The site on this target, a YncE family protein from Priestia megaterium, posed a problem of mixed chemistry. Its strands and loops offered isoleucine and valine side chains interspersed with serine, threonine, asparagine and backbone polar groups, so a binder had to cover greasy surface while finding partners for the polar atoms it buried. The binder was a 121-residue nanobody, numbered here sequentially along its chain. All structures and effects on binding described below came from a prediction model, and none from a laboratory test.

Target sequence: SVIDGLTNTVISTISVETYPTDIGINSATNRIYISNRGSNTVSVIDAITNTVMAIIPVGNQPTGIEVNSSNNQIYVTHEVENTISVIDGLTNIVVATVPVTSPMANIDEDLSLE

Starting nanobody: QVQLVESGGGLVQPGGSLRLSCAASGITGDWIFMGWYRQAPGKQRELVARSFSNGSTAYADSVKGRFTISRDNDKSTVYLQMNSLKPEDTAVYYCNILEIFRSTGELTDSWGQGTQVTVSS

Modelled complex:
Amino acid sequence: SVIDGLTNTVISTISVETYPTDIGINSATNRIYISNRGSNTVSVIDAITNTVMAIIPVGNQPTGIEVNSSNNQIYVTHEVENTISVIDGLTNIVVATVPVTSPMANIDEDLSLE
Amino acid sequence: QVQLVESGGGLVQPGGSLRLSCAASGITGDWIFMGWYRQAPGKQRELVARSFSNGSTAYADSVKGRFTISRDNDKSTVYLQMNSLKPEDTAVYYCNILEIFRSTGELTDSWGQGTQVTVSS
């Protein structure tokens, strides 16, 4: 190889919201979810185009994100409030907010909307 | 700033194998994915394979079962093992990384220079 160790790496910057804290990934949909504790939002990134496709208002100070790829739901923890917002990954809308203090397995059982 | 150096491309006969490597240095954010895209002459750049920070992977339908993406233990190098190569796989293969910088609220989308893969008899 003739590569001299100096690269012409091309870099672009994409802004999200303030104080991003956690990242959730749905690889089946190529979507990335970023909790923005500073702006009380979740950014949705289209990982095919590397663009912000949605900014979802959620409750106060979102911190943790978990993605259930089998039902395409996103769970956002609000640790100060001890609540979880449930986002429908198809519509990018908060469909429920529930009180929780439990591990993720309990969250799935507690967040059944049916 | 991240620097990406691809290697491992070359000329191979149909049915052959190649292993591409991408050495990443200068990663200062939290990476979200590392992966490979390719671009054949006259075509748009397309996703080949991607390894996400949560351990999941994604592959283009045209390469499933033939290509495998992997990383070394320190996650500074990503590999693409390409088996059962076809002439349709001829392209420049680009390493790509997405990082998040929590202090600034920014993502950076970084691309290497590419390495040529040619599959011909």
């Amino acid at each position: 190889s003739v590569i001299d160790g100096l690269t012409n790496t091309v870099i672009s910057t994409i802004s999200v919201e303030t104080y991003p804290t956690d990242i959730g990934i749905n690889s089946a949909t190529n979507r990335i979810y970023i909790s923005n504790r500073g702006s009380n939002t979740v950014s949705v990134i289209d990982a095919i185009t590397n663009t912000v496709m949605a900014i979802i208002p959620v409750g106060n100070q979102p911190t943790g994100i978990e993605v259930n790829s089998s039902n395409n739901q996103i769970y956002v923890t609000h640790e100060v409030e001890n609540t979880i917002s449930v986002i429908d990954g198809l519509t990018n809308i908060v469909v429920a907010t529930v009180p929780v203090t439990s591990p993720m397995a309990n969250i799935d059982e507690d967040l059944s909307l049916e | 700033q991240v620097q990406l150096v691809e290697s491992g491309g070359g000329l191979v006969q149909p049915g052959g194998s190649l292993r591409l490597s991408c050495a990443a240095s200068g990663i200062t954010g939290d990476w979200i994915f590392m992966g490979w895209y390719r671009q054949a002459p006259g075509k748009q750049r397309e996703l080949v394979a991607r390894s996400f920070s949560n351990g999941s992977t994604a592959y283009a339908d045209s390469v499933k079962g033939r290509f495998t993406i992997s990383r070394d233990n320190d996650k500074s190098t990503v590999y693409l093992q390409m088996n059962s190569l076809k002439p349709e796989d001829t392209a420049v293969y680009y390493c790509n990384i997405l990082e998040i910088f929590r202090s600034t609220g920014e993502l950076t989308d970084s691309w290497g220079q590419g390495t040529q893969v040619t599959v011909s008899s």

In the starting model, binder CDR3 ran alongside the target, with G105, L107, D109 and the adjoining framework residue W111 pairing backbone to backbone with target V16, I14, S12 and V10. CDR1 lay against target I23, I32 and A47, and CDR2 against target I25, S27 and A47. Each step made a replacement in the running best, initially the starting nanobody.

The first step modified the binder through R102->D in CDR3, and predicted affinity fell. The arginine had donated a hydrogen bond to the backbone of target T21, whereas the variant could not be placed reliably on the target. Aspartate is short and cannot donate that bond, and its charge may also have been unwelcome near target D22.

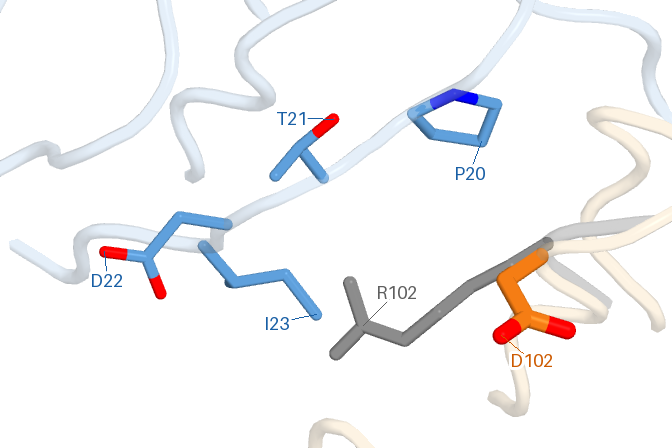
Close-up of R102->D with target P20, T21, D22 and I23, showing the old side chain in gray, the new one in orange and target residues in blue. Only one of the repeated predictions is pictured each time, with dashes for its possible hydrogen bonds; only those that persist from model to model count as bonds in the text.

When I100->Y was applied to CDR3, predicted binding went down sharply. The isoleucine had rested among target P20, I23 and I34, and with tyrosine the model found no dependable arrangement. A long ring tipped with a hydroxyl was probably a poor fit for this nonpolar patch.

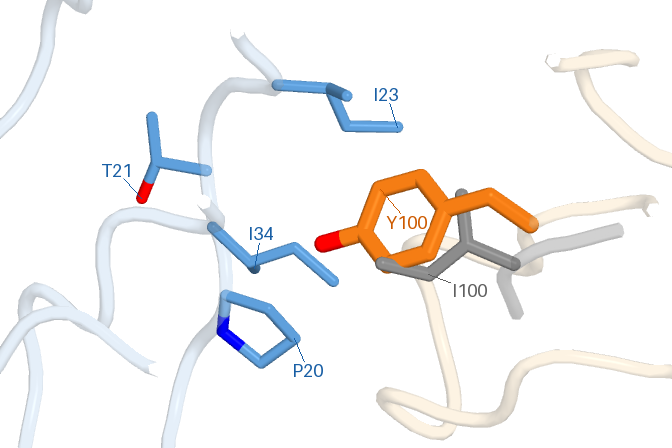
Close-up of I100->Y with target P20, T21, I23 and I34.

The binder was next changed by F52->L in CDR2, and what followed for modelled binding was impairment. Phenylalanine had lain against target I25 and S27, while the leucine variant's placement was uncertain. Leucine kept the hydrophobic character, which suggested that the ring's size or flat face mattered.

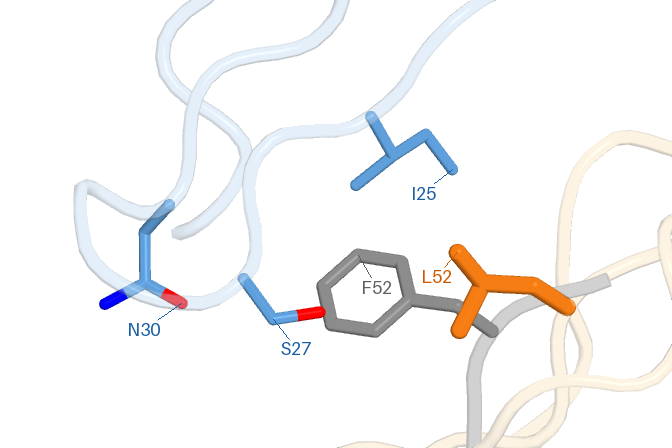
Close-up of F52->L with target I25, S27 and N30.

After R102->S, the predicted interface was plausibly less stable. No trustworthy complex emerged to compare with the arginine's hydrogen bond to target T21. Since neutral serine also did worse, repulsion could not explain both results at this position, and losing a long donor seemed the likelier common cause.

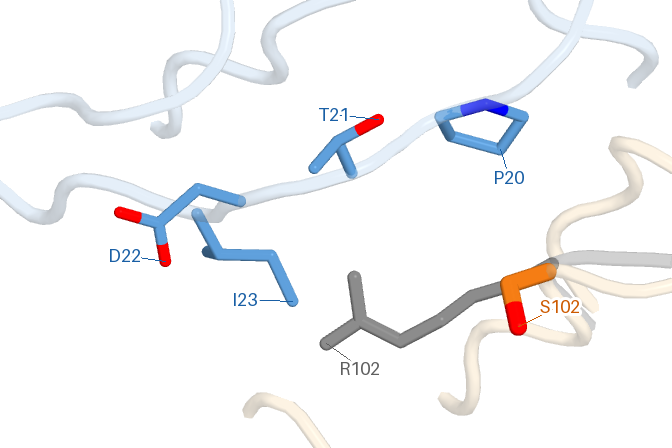
Close-up of R102->S with target P20, T21, D22 and I23.

Binding was examined for the F52->M variant, and the computed result was a loss relative to the running best, still the starting nanobody. The ring's contacts with target I25 and S27 again gave way to an uncertain placement. A flexible chain apparently substituted for the ring no better than a branched one.

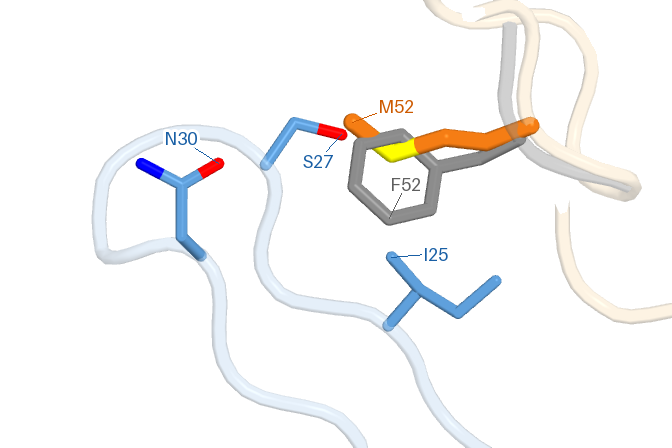
Close-up of F52->M with target I25, S27 and N30.

With G105->A in CDR3, predicted affinity rose by a large margin. Glycine had offered only backbone hydrogen bonding to target V16. Alanine kept this and set its methyl group against target V16 and P20, while binder R102 also came into contact with P20. The methyl probably filled a small nonpolar gap, and it may have stiffened the loop as well. This variant became the running best.

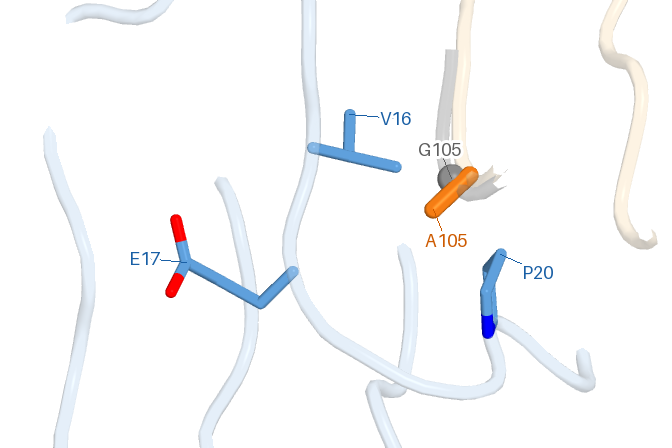
Close-up of G105->A with target V16, E17 and P20.

When E106->R was applied to the neighbouring position, predicted binding stayed flat. Both side chains leaned on target T13, and elsewhere binder R50 gained a hydrogen bond to target N30. Tolerance of a charge reversal suggested that the contact relied on the side chain's carbon stem. The replacement was not kept.

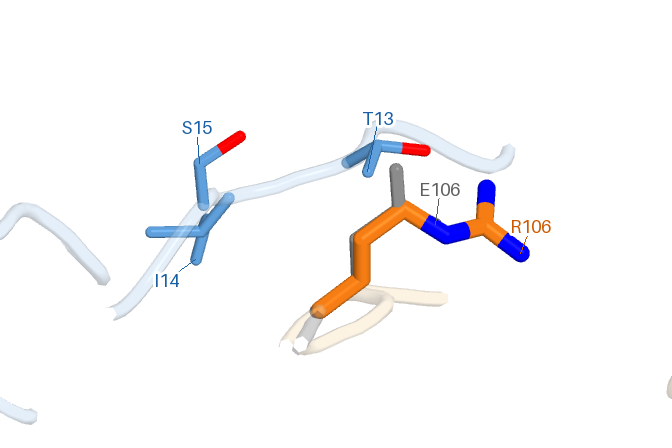
Close-up of E106->R with target T13, I14 and S15.

The binder was then changed by A58->L in CDR2, and modelled binding was impaired. Alanine had only grazed target S27 and N30, and leucine did the same. The extra bulk bought no firm contact, but the contacts did not explain the decline.

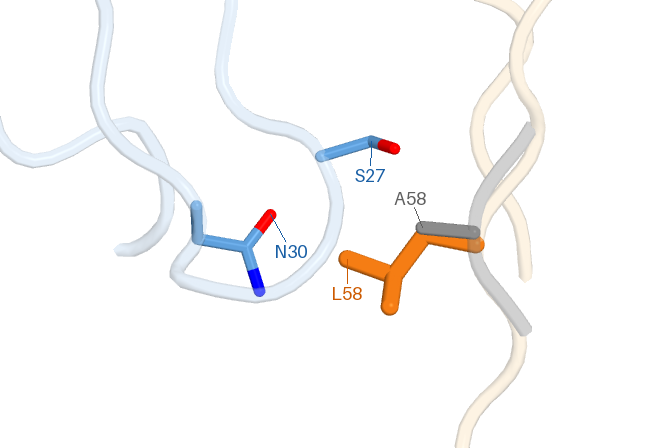
Close-up of A58->L with target S27 and N30.

After R50->V in CDR2, the predicted interface was plausibly more stable. Arginine had touched target A47 and hydrogen bonded to its backbone, whereas valine made no lasting contact with the target. Around it, binder Y37 traded a hydrogen bond to the backbone of target I48 for one to target N50, binder L47 met target I48, and binder F52 reached target A47. In CDR3, I100 lost touch with target I23, and L107 lost its packing against target I14. Removing a bulky, charged side chain may have let the neighbours settle more favorably. The replacement joined G105->A in the running best.

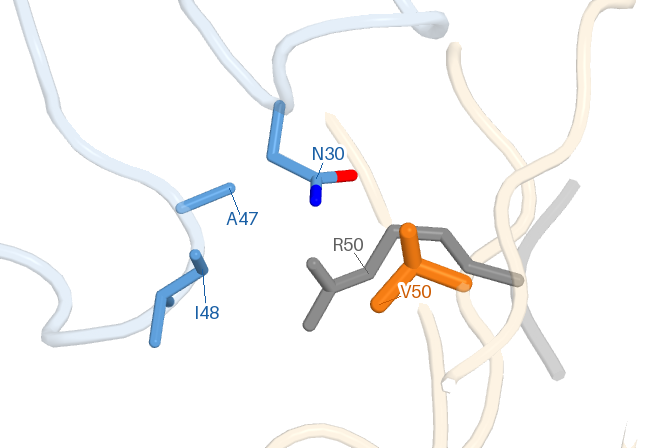
Close-up of R50->V with target N30, A47 and I48.

For the F52->Y variant, the computed result was parity with the running best. Tyrosine preserved the ring's contacts with target I25, S27, I32 and A47 and added a hydrogen bond to target N30, perhaps worth little more than the bond to water it displaced. Together with the leucine and methionine steps, made on the starting nanobody, this pointed to a preference for an aromatic ring. F52 stayed.

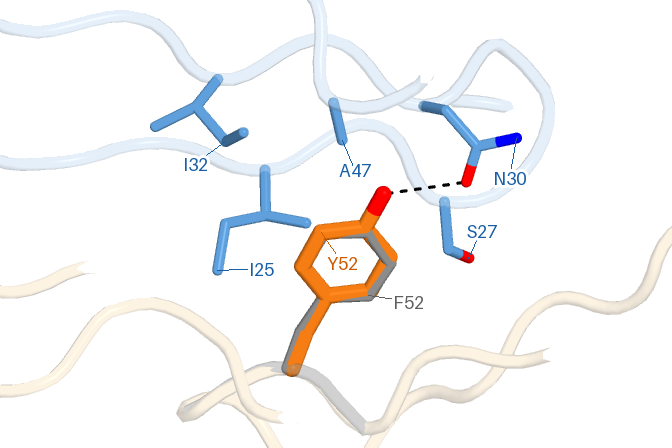
Close-up of F52->Y with target I25, S27, N30, I32 and A47.

Through N96->V at the base of CDR3, predicted affinity fell steeply. The asparagine had hydrogen bonded to target N50, and valine held no consistent contact. Binder L4 also lost its backbone bond and packing with target T9, and binder F33 left target A47, although binder D109 and W111 gained contacts with target S12 and V10. The amide seemed to help position the wider interface, a polar role that valine could not fill.

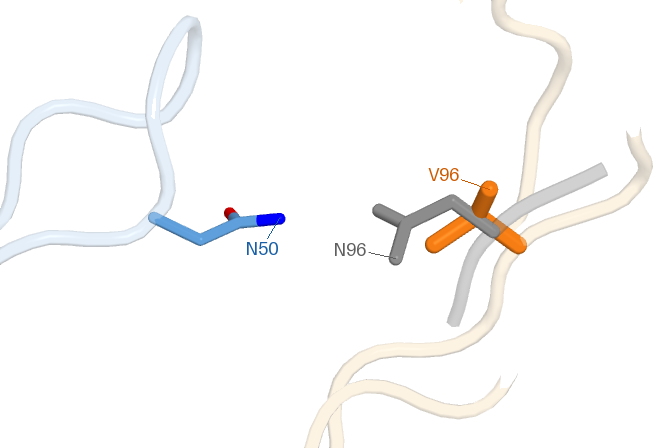
Close-up of N96->V with target N50.

When L107->T was applied to CDR3, predicted binding went down heavily. Leucine had nestled against target V16 and I45. Threonine kept the backbone pairing with target I14 and added a side-chain hydrogen bond to that backbone, but lost the nonpolar contacts. Binder L98 picked up target I45, while binder I32 lost target I23. The new bond apparently could not repay the lost hydrophobic burial.

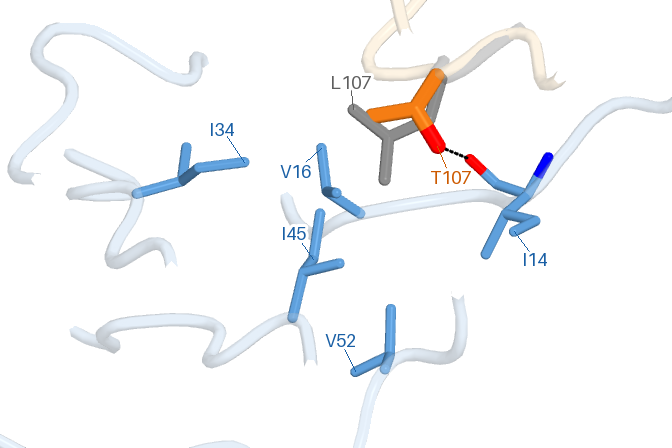
Close-up of L107->T with target I14, V16, I34, I45 and V52.

The same position was changed by L107->W, and what followed for modelled binding was severe impairment. In place of leucine's backbone pairing and nonpolar contacts, the model gave no credible docking. The indole was probably too large for the space between target V16 and I45.

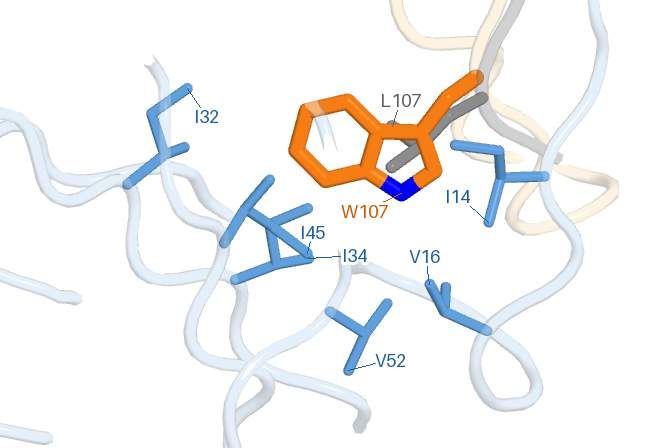
Close-up of L107->W with target I14, V16, I32, I34, I45 and V52.

After L107->M, the predicted interface was plausibly as stable as before. Methionine retained the backbone pairing and the contacts with target V16 and I45, and also touched target I14, while binder T108 met target I11. A flexible nonpolar chain of roughly leucine's volume appeared to serve equally well. L107 stayed.

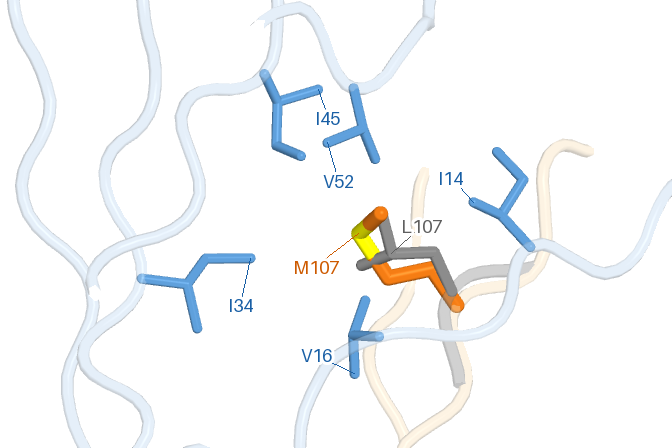
Close-up of L107->M with target I14, V16, I34, I45 and V52.

Binding was examined for the L107->F variant, and the computed result was a large loss relative to the running best. The ring kept leucine's contacts and reached target I34 and V52 as well, and binder L98 met target I45. The contacts alone did not account for the loss, though the tryptophan result suggested that rigid aromatic bulk strained this pocket.

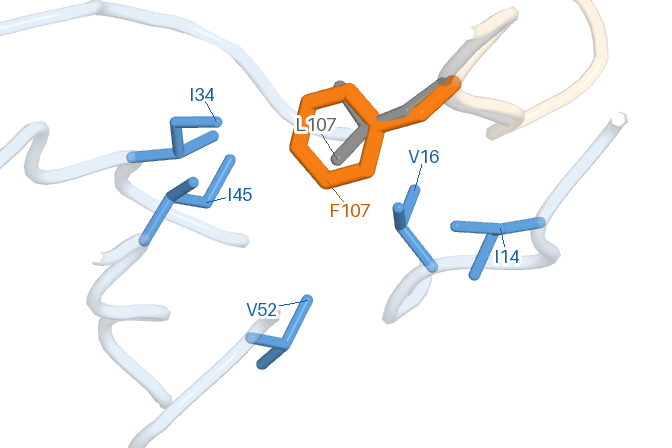
Close-up of L107->F with target I14, V16, I34, I45 and V52.

With S110->N in CDR3, predicted affinity held steady. Serine had only brushed target T9, V10 and I11, whereas asparagine rested on I11. Binder I100 regained target I23, and binder L107 regained target I14 and I34. These additions brought no clear benefit, and the replacement was not kept.

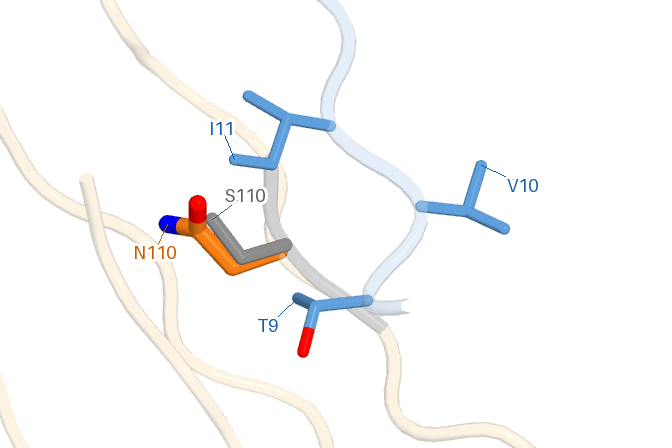
Close-up of S110->N with target T9, V10 and I11.

The best design overall carried G105->A and R50->V. Its interface was modelled with confidence, and it was predicted to bind far better than the starting nanobody.

Final nanobody: QVQLVESGGGLVQPGGSLRLSCAASGITGDWIFMGWYRQAPGKQRELVAVSFSNGSTAYADSVKGRFTISRDNDKSTVYLQMNSLKPEDTAVYYCNILEIFRSTAELTDSWGQGTQVTVSS

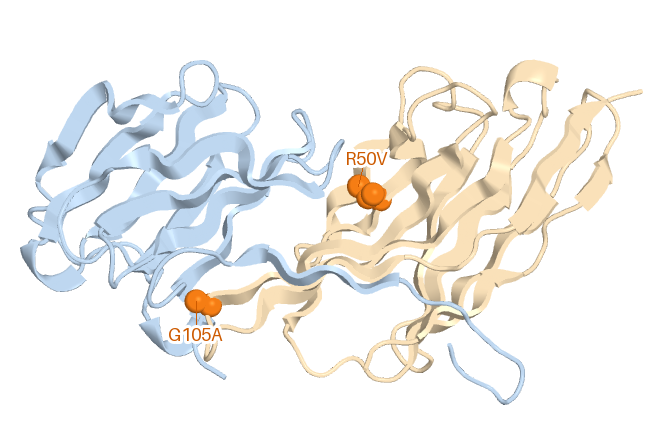
The whole final complex, with the target in pale blue, the binder in pale orange and side chains that differ from the start as orange spheres.

Taken together, the predictions favored a binder that paired its backbone with target V10, S12, I14 and V16 and anchored this pairing with well-sized nonpolar side chains. That meant alanine at binder 105 against target V16 and P20, isoleucine at 100 against target P20 and I34, and leucine or methionine at 107 against target V16 and I45. They also favored an aromatic ring at binder 52 over target I25, valine rather than arginine at binder 50, and polar partners in N96 for target N50 and R102 for the backbone of target T21. Binder 106 and 110 tolerated the replacements tried. The choices they disfavored were aromatic bulk at 100 or 107, a small polar residue at 107, aliphatic chains at 52, short side chains at 102, valine at 96 and leucine at 58. Extra contacts or hydrogen bonds were not enough on their own to improve predicted binding.